Swapping residues in a minibinder against OsmC

The target is the osmotically inducible protein OsmC from Streptomyces: MTNTTLPAVPPAPLPLPPGRVEVNYFGRQAFRVTMRGHTLVTDQPLEAGGDDLGPTPVELFVVSLATCVAHYAARFLERHQLDAERLGVTAEFTMADDRPARVGSVRLHVTAPPELSEARREALRAVIDHCTVHNTLRHTPQVVVEFG

The starting minibinder is: MISEKDRKIVEKARRLVEENINTGLALDYLDIHLEKVEDSDLHQRIANEVDDEFAKISGESESSAEAIIRVLDKILEENQ

Modelled complex:
Amino acid sequence: MTNTTLPAVPPAPLPLPPGRVEVNYFGRQAFRVTMRGHTLVTDQPLEAGGDDLGPTPVELFVVSLATCVAHYAARFLERHQLDAERLGVTAEFTMADDRPARVGSVRLHVTAPPELSEARREALRAVIDHCTVHNTLRHTPQVVVEFG
Amino acid sequence: MISEKDRKIVEKARRLVEENINTGLALDYLDIHLEKVEDSDLHQRIANEVDDEFAKISGESESSAEAIIRVLDKILEENQ
């Protein structure tokens, strides 16, 4: 008598990527990153043994959120015929006090044109709150690591 | 009542937003097509109503694409 078992449902495969990122060793603690024909270098600060050739991975994580917020804010201003030239975003972040090591908090300050009413500022906040990177923090992606 | 041309722009925007509900480009597709709308009152209505729908989400898991679709569907239903 053969044991008839249904195959276990595999974890959902990763979605087909809209993009590809390549990271290659660049020396000491630095890496060269390429994506869609663009390049950047990551590193660590001098006091951490790096050569300070570029932002750290943690800094890039915060940059991805801050620039996504800026994108959504700029679209909001343009949709309402306001000049995005005065738009600014700054971000301050801290590491978590507990395990595992991770970013614990991010404070974003958005400089918007002063002619925005309070109601429009609340609308801007709602739009920014739904930026793609922020959504990713609320609905964490599946991460699969494979070795060659 | 919206023009046939503007109605087709809204229909195309609605389709592209729906096709991009999970890509992060839904708002971009709305904005590209909103620029093409000839009736300035319709343009401003869409912009304002999208703001209103985003305010209702209030940190919920619902996507901006779904909020946009509700606005566009309401307009299309009113102007059948």
């Amino acid at each position: 008598m053969t044991n008839t078992t249904l195959p276990a449902v595999p974890p959902a495969p990763l979605p087909l990527p809209p993009g590809r990122v390549e990271v290659n060793y660049f020396g000491r603690q630095a890496f060269r990153v390429t994506m869609r024909g663009h390049t950047l270098v990551t590193d660590q600060p001098l006091e951490a043994g790096g050569d300070d050739l570029g932002p750290t991975p943690v800094e890039l994580f915060v940059v991805s959120l801050a620039t996504c917020v800026a994108h959504y804010a700029a679209r909001f201003l343009e949709r309402h015929q306001l000049d995005a030239e005065r738009l600014g975003v700054t971000a301050e972040f801290t590491m978590a006090d507990d395990r595992p090591a991770r970013v614990g908090s991010v404070r974003l300050h958005v400089t918007a044109p002063p002619e925005l009413s309070e109601a429009r500022r609340e609308a801007l906040r709602a739009v920014i709150d739904h930026c793609t990177v922020h959504n990713t923090l609320r609905h964490t992606p599946q991460v699969v690591v494979e070795f060659g | 009542m919206i023009s046939e041309k503007d109605r087709k722009i809204v229909e195309k925007a609605r389709r592209l937003v729906e096709e991009n509900i999970n890509t992060g480009l839904a708002l971009d597709y709305l904005d590209i097509h909103l620029e093409k709308v000839e009736d300035s009152d319709l343009h401003q209505r869409i912009a304002n109503e999208v703001d209103d729908e985003f305010a209702k989400i209030s940190g919920e898991s619902e996507s901006s694409a779904e909020a946009i679709i509700r606005v566009l569907d309401k307009i299309l239903e009113e102007n059948q």

The structures and binding effects described here are all computed, and none has been measured.

The first design makes the swap L34Y in the binder's second helix, and its predicted hold on the target loosens. Neither the leucine nor the tyrosine version settles into a reliable position on OsmC, so there are no contacts to explain the difference. The starting sequence remains the baseline, the best design so far and the one each new design is built from and compared with.

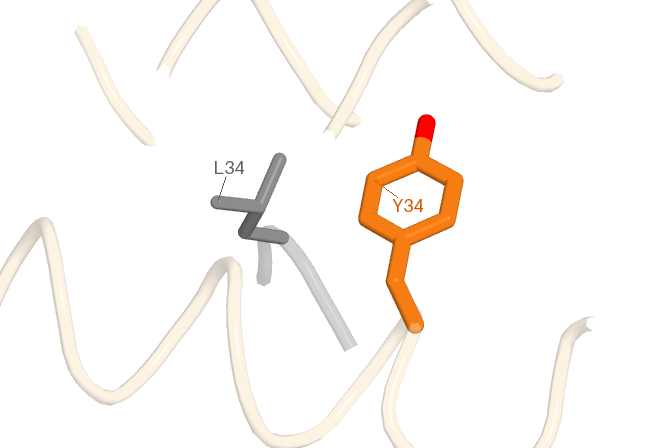
L34Y with the old binder laid onto the new pose and no target residue near enough to draw; close-ups show the old side chain in gray, the new one in orange and target residues in blue. Throughout, dashed lines are the polar contacts of just the one model drawn; the description keeps to bonds found in a majority of the models.

A55I/S61D, compared with the baseline, produces tighter predicted binding. The binder now has a defined place on the target. Ile55, in its third helix, rests against Glu122 and Ala123 of a target helix, while Asp61, in the loop that follows, lies against the target's His139 and hydrogen bonds to it. Isoleucine offers more nonpolar surface than alanine, and aspartate is a good partner for a histidine ring. Either could be anchoring the binder, but they arrive together and neither can take the credit alone. Both join the baseline.

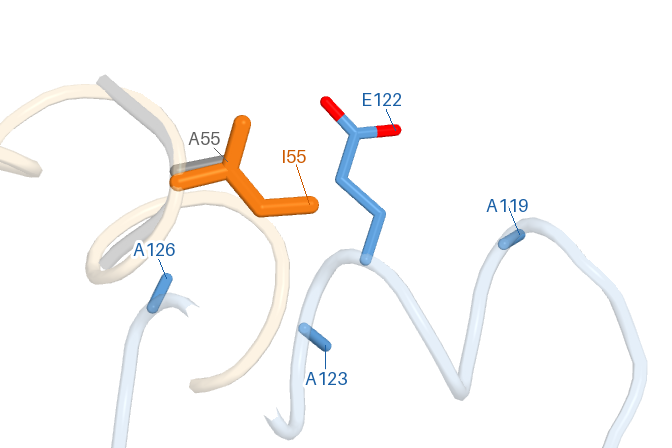
A55I with the old binder laid onto the new pose, beside target residues Ala119, Glu122, Ala123 and Ala126.

The E19K variant is expected to keep roughly the affinity of the baseline. Position 19 is in the binder's first helix, and neither glutamate nor lysine makes a lasting contact with the target from there, which is probably why reversing the charge matters so little. Glu19 stays.

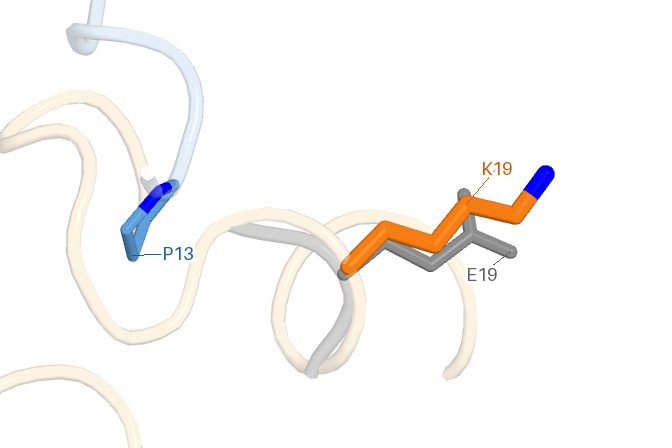
E19K, with the target's Pro13.

Given L34Y/I55R, the binder is predicted to bind much less readily. In the baseline, Leu34 leans on the target's Arg79 and Ile55 on Glu122 and Ala123; with both replaced, the binder can no longer be placed reliably. Arginine might seem a natural partner for Glu122, but it also puts a long, charged side chain where a compact nonpolar one sat. Tyr34 has already fared poorly on its own, so the blame cannot be pinned on Arg55. Both swaps are dropped.

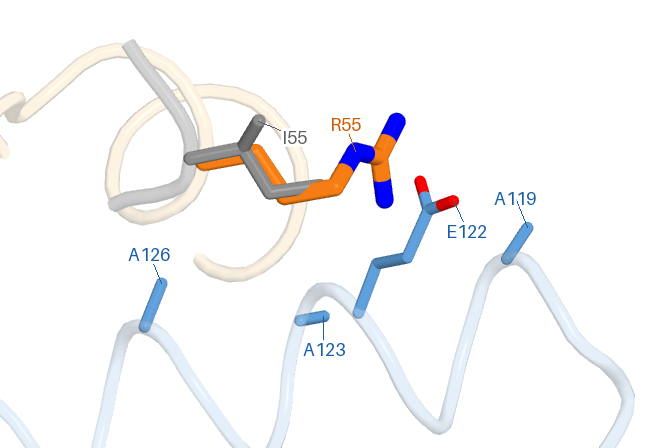
I55R, with target residues Ala119, Glu122, Ala123 and Ala126.

With D31N, the modelled hold on the target tightens. Asp31, in the binder's second helix, formed salt bridges with the target's Arg75 and Arg79. Asn31 gives these up, instead hydrogen bonding to the backbone of Arg75 and to Glu78, which it also lies against. An amide can donate hydrogen bonds as well as accept them, and it carries no charge to repel Glu78, which may suit this mixed patch better than an acid does.

The rest of the interface adjusts too. The backbone of the binder's Gly24 bonds to the target's Tyr72, Leu27 meets Arg75 and His43 meets Gln81, while links from the binder's Glu35 to Arg75 and from its Gly59 backbone to Asp129 disappear. Asn31 is carried forward.

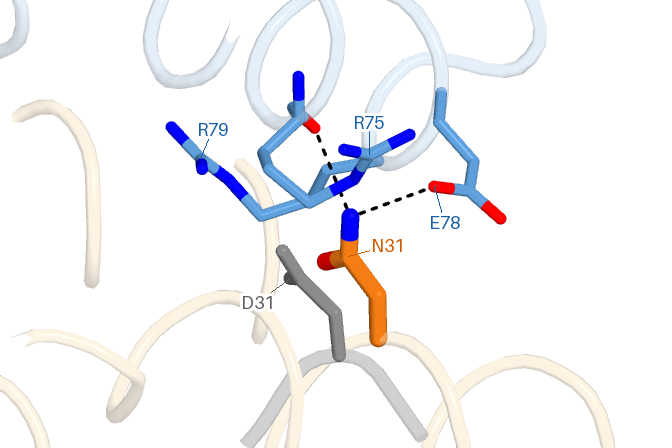
D31N, with target residues Arg75, Glu78 and Arg79.

D61H, set against the new baseline, produces looser predicted binding. His61 still touches the target's His139 and still hydrogen bonds to it. Elsewhere, the binder's Asn48 and Asp51 pick up polar links to the target's Arg120, and the backbone of its Glu60 lets go of His130. The contacts alone do not clearly explain the decline, though a negatively charged carboxylate may simply be a better partner for His139 than another histidine. Asp61 stays.

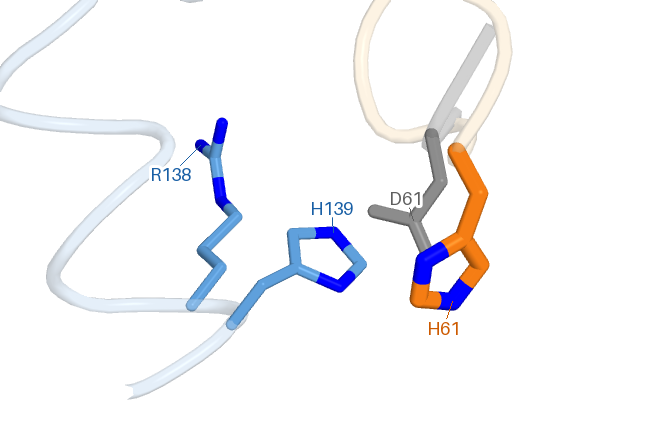
D61H, with target residues Arg138 and His139.

The H43L variant is predicted to lose affinity. His43, in the binder's third helix, hydrogen bonds to the backbone of the target's Arg79 and sits against Gln81. Leucine has no polar atoms in its side chain to make that bond, and it only grazes Gln81. This spot seems to call for a hydrogen bond donor, so the baseline keeps its histidine.

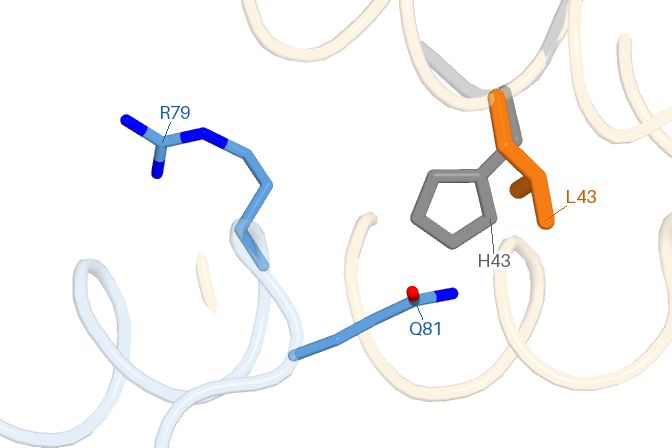
H43L, with target residues Arg79 and Gln81.

Carrying E60V, the binder is expected to bind about as before. Glu60, in the loop after the third helix, hydrogen bonds to the target's His130 through its backbone, whereas Val60 only brushes that residue. Apparently neither the acidic side chain nor this particular bond is essential. With nothing gained, the swap is set aside.

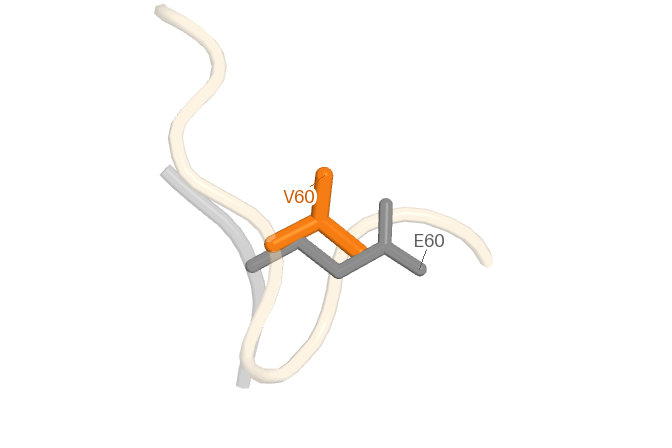
E60V, with no target residue near enough to draw.

With E62Q, the computed hold on the target is essentially unchanged. Both glutamate and glutamine at this loop position make only glancing contact with the target's His130, so the charge probably has little to do there. The binder's Phe54 loses its own contact with His130 at no evident cost. The baseline keeps Glu62.

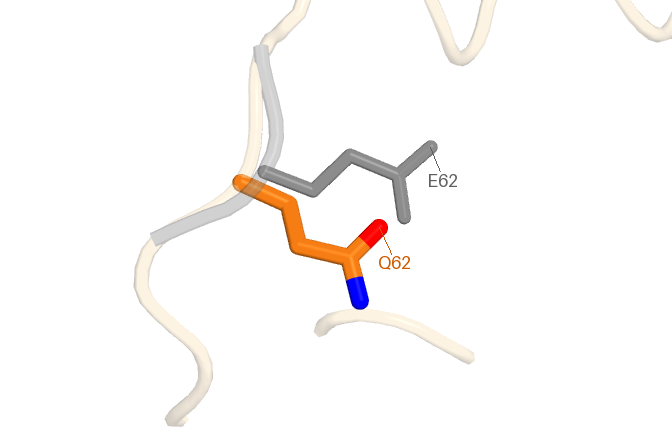
E62Q, with no target residue near enough to draw.

L34A produces looser predicted binding than the baseline. Leu34 lies against the target's Arg79, and alanine is too short to keep up any contact. The hydrogen bond from the binder's His43 to the Arg79 backbone goes as well. Arginine has a stretch of hydrocarbon below its charged tip, and leucine likely covers it well. Since the bulkier tyrosine also did worse, a medium-sized nonpolar residue looks like the best fit, and Leu34 stays.

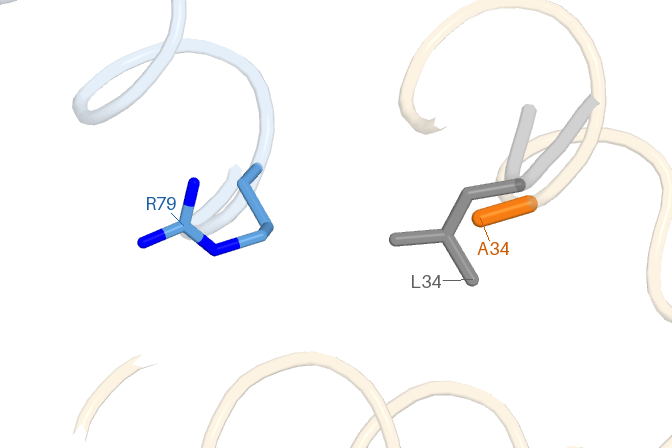
L34A, with the target's Arg79.

The E19D/L27H variant is predicted to gain affinity. Asp19, like the glutamate before it, has no lasting contact with the target. In the second helix, His27 keeps leucine's contacts with the target's Tyr72 and Arg75, reaches Val127 as well, and adds a hydrogen bond to Arg79. A flat ring with polar nitrogens can both nestle against neighbors and bond to them, which makes His27 the likelier cause, although it is never tested alone.

Around it, the target's Arg79 changes partners, gaining contact with the binder's Leu30 and a hydrogen bond with Asn31 while losing Val50 and a salt bridge with Asp51. Asp51 now lies against the target's Phe76. Both swaps enter the baseline.

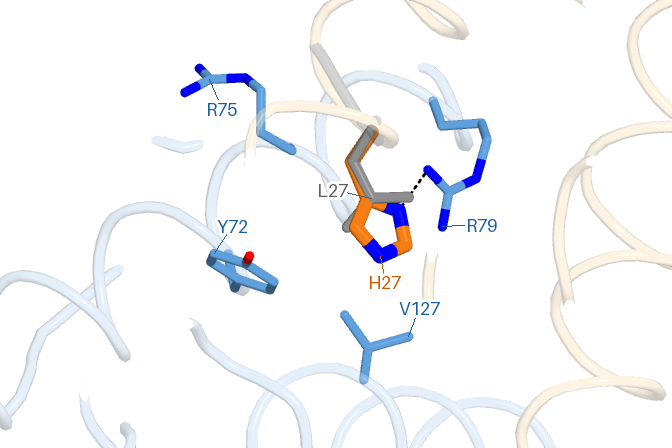
L27H, with target residues Tyr72, Arg75, Arg79 and Val127.

Given D61M, the binder is predicted to bind far less readily. Methionine still touches the target's His139 but makes no hydrogen bond to it, and the binder's Asp51 slips off Phe76. Taken with the histidine design, this suggests an order of preference: an acid that bonds to His139 is best, a neutral bonding partner is second, and nonpolar contact alone is poor. Asp61 is retained.

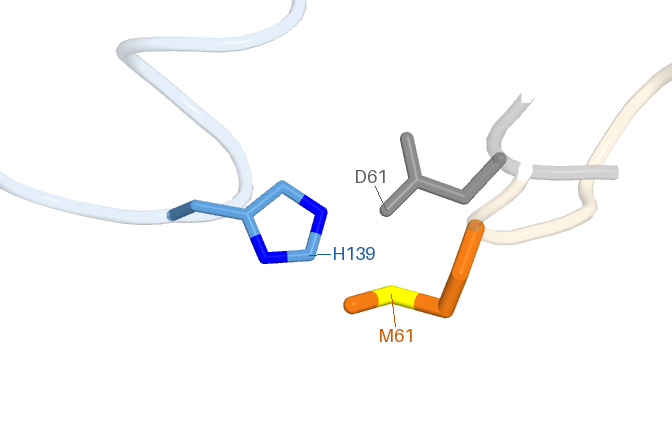
D61M, with the target's His139.

With I55Y, the modelled hold on the target loosens sharply. Ile55 touches both Glu122 and Ala123 on the target, but Tyr55 keeps only Glu122, and across the interface the binder's Leu30 parts from Arg79. The small Ala123 presumably lets the two helices come close, and a large ring may be unable to tuck in as isoleucine does. The baseline keeps Ile55.

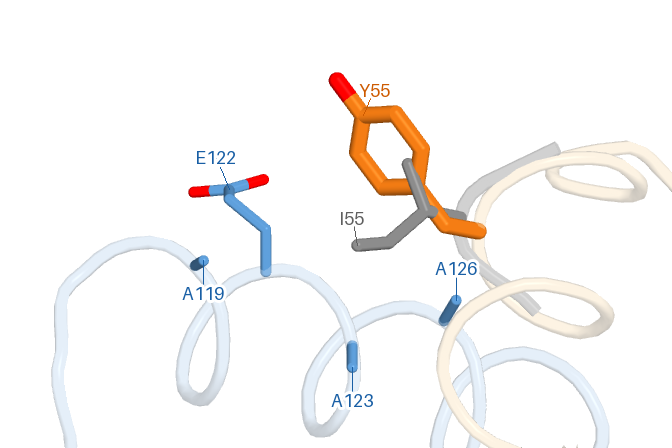
I55Y, with target residues Ala119, Glu122, Ala123 and Ala126.

D51S/E62P, compared with the baseline, produces much looser predicted binding, and the binder's position becomes uncertain. Asp51, in the third helix, had been touching the target's Phe76 and Ala123 and hydrogen bonding to His80, while Glu62 only skimmed His130. Serine may be too short to do the aspartate's job, or proline may distort the loop right beside Asp61. This design cannot separate the two, and neither is kept.

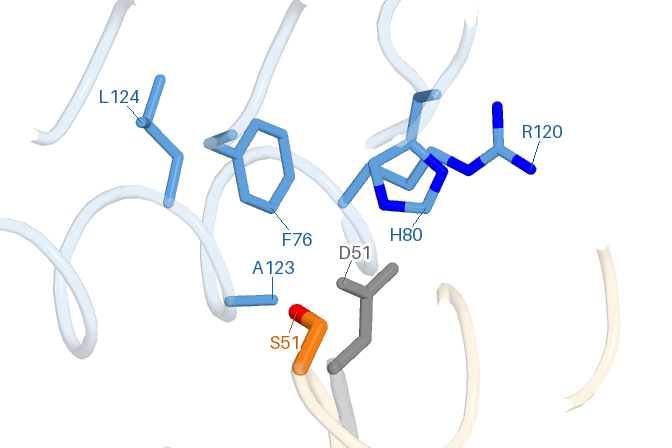
D51S with the variant laid onto the earlier design's pose, beside target residues Phe76, His80, Arg120, Ala123 and Leu124.

The L30Y/I55F variant is expected to lose a great deal of affinity. Leu30 had rested on the target's Arg79 and Ile55 on Glu122 and Ala123, and with aromatic rings at both positions no dependable binding arrangement emerges. Crowding at position 55 would agree with the tyrosine result there, but Tyr30 could contribute too. Both swaps are discarded.

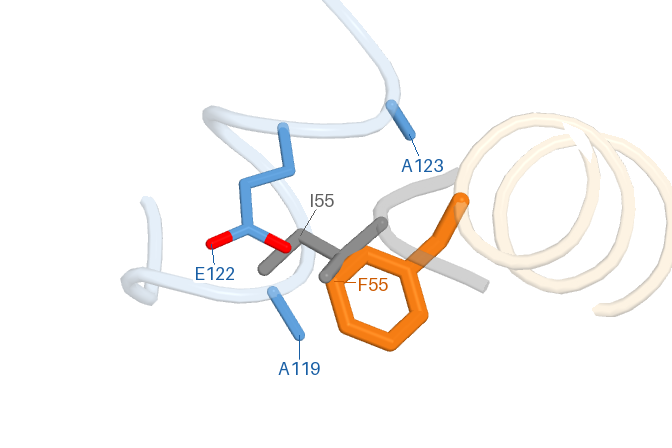
I55F, with target residues Ala119, Glu122 and Ala123.

Carrying L16R, the binder is predicted to bind more readily. Position 16 is in the first helix, and neither leucine nor arginine holds a contact with the target, so the interface does not explain the gain. An indirect effect on the fold or overall charge of this acidic binder is possible, but that is a guess. Arg16 joins the baseline.

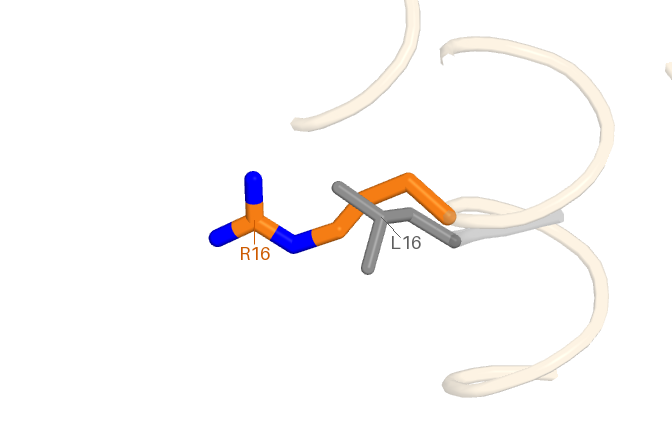
L16R, with no target residue near enough to draw.

With N48T/S64R, the computed hold on the target loosens greatly, and the binder no longer finds a well-defined position. Both original residues were only lightly engaged: Asn48, in the third helix, with the target's His80 and Arg120, and Ser64, in the fourth, with Tyr72 and His130. Light contact need not mean spare room, and arginine may be too large for the space serine occupied. Threonine is also a modest helix former, so either swap could be at fault. Neither is kept.

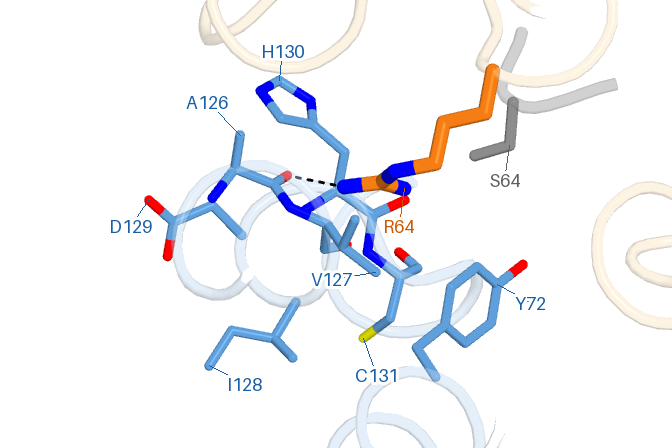
S64R, with target residues including Tyr72, Val127, Asp129 and His130.

E60T produces looser predicted binding than the baseline. Thr60 loses the backbone hydrogen bond to the target's His130 and is left just grazing it, but valine did the same harmlessly in an earlier baseline, so that is not a sufficient explanation. Here the backbones of the binder's Ile57 and Glu62 bond to His130 instead, and Val50 returns to Arg79, while Asp51 leaves Phe76 and Phe54 leaves Ala126. The cost may lie in this wider reseating of the third helix. Glu60 stays.

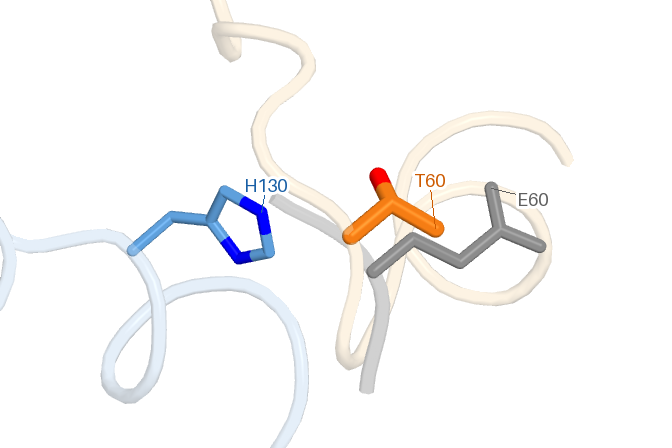
E60T, with the target's His130.

The N48D/E60K variant is expected to keep about the affinity of the baseline. Asp48 turns a faint contact into a salt bridge with the target's Arg120, and Lys60 preserves the backbone bond to His130 despite the reversed charge. Meanwhile the binder's His27 loses its hydrogen bond to Arg79, and Phe54 loses contact with Ala126. The gains and losses may cancel, or the new salt bridge may be worth little. The baseline is unchanged.

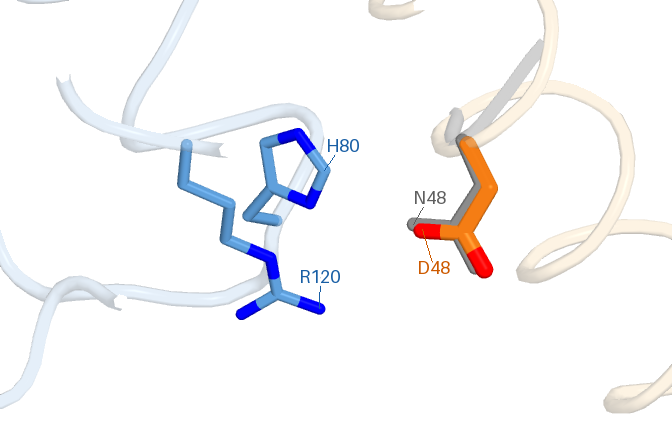
N48D, with target residues His80 and Arg120.

The best design overall therefore carries L16R/E19D/L27H/D31N/A55I/S61D. It is predicted to bind far better than the starting sequence, with a confidently modelled interface. Its sequence is: MISEKDRKIVEKARRRVEDNINTGLAHDYLNIHLEKVEDSDLHQRIANEVDDEFIKISGEDESSAEAIIRVLDKILEENQ

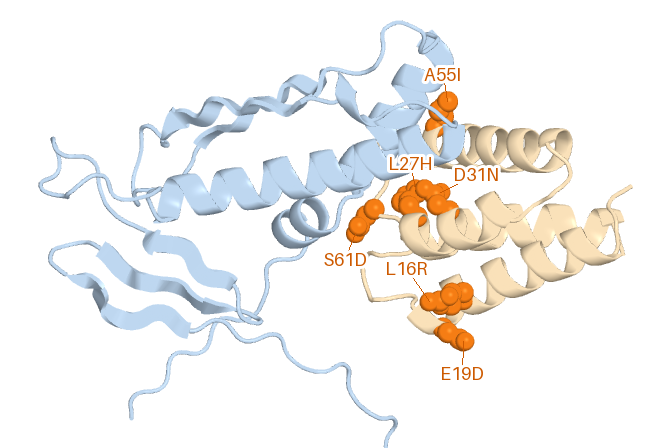
The final complex, with the target in pale blue, the binder in pale orange and the side chains that differ from the start as orange spheres.

The predictions favor a binder that surrounds the target's Arg79 with a mix of nonpolar and uncharged polar side chains. Leu30, Leu34 and Ala47 lie against it, His27 and Asn31 hydrogen bond to it, and His43 bonds to its backbone. Despite the nearby arginines, an amide is preferred to an acid at binder position 31, next to the target's Glu78. Position 34 does best with leucine, and position 43 with a side chain that can hydrogen bond.

Along the target helix running from Glu122 to His130, the favored design lays down Ile55, Phe54 and Ile57, with a compact nonpolar side chain at position 55 facing Ala123. Asp51 links Ala123 with the target's Phe76 and His80, and an aspartate at binder position 61 is the preferred partner for His139. Arg16 is favored too, for reasons the contacts do not reveal.

The things to avoid are large side chains at binder position 55, alanine or tyrosine at 34, and nonpolar replacements at 43 or 61. Serine at 51, proline at 62, tyrosine at 30, threonine at 48 and arginine at 64 are suspect, though each was tried only in a pair. Positions 19 and 60 tolerate a reversed charge, although threonine at 60 is disfavored. Extra salt bridges are no guarantee of better predicted binding on this surface, where close fit and well-matched hydrogen bonds appear to count for more.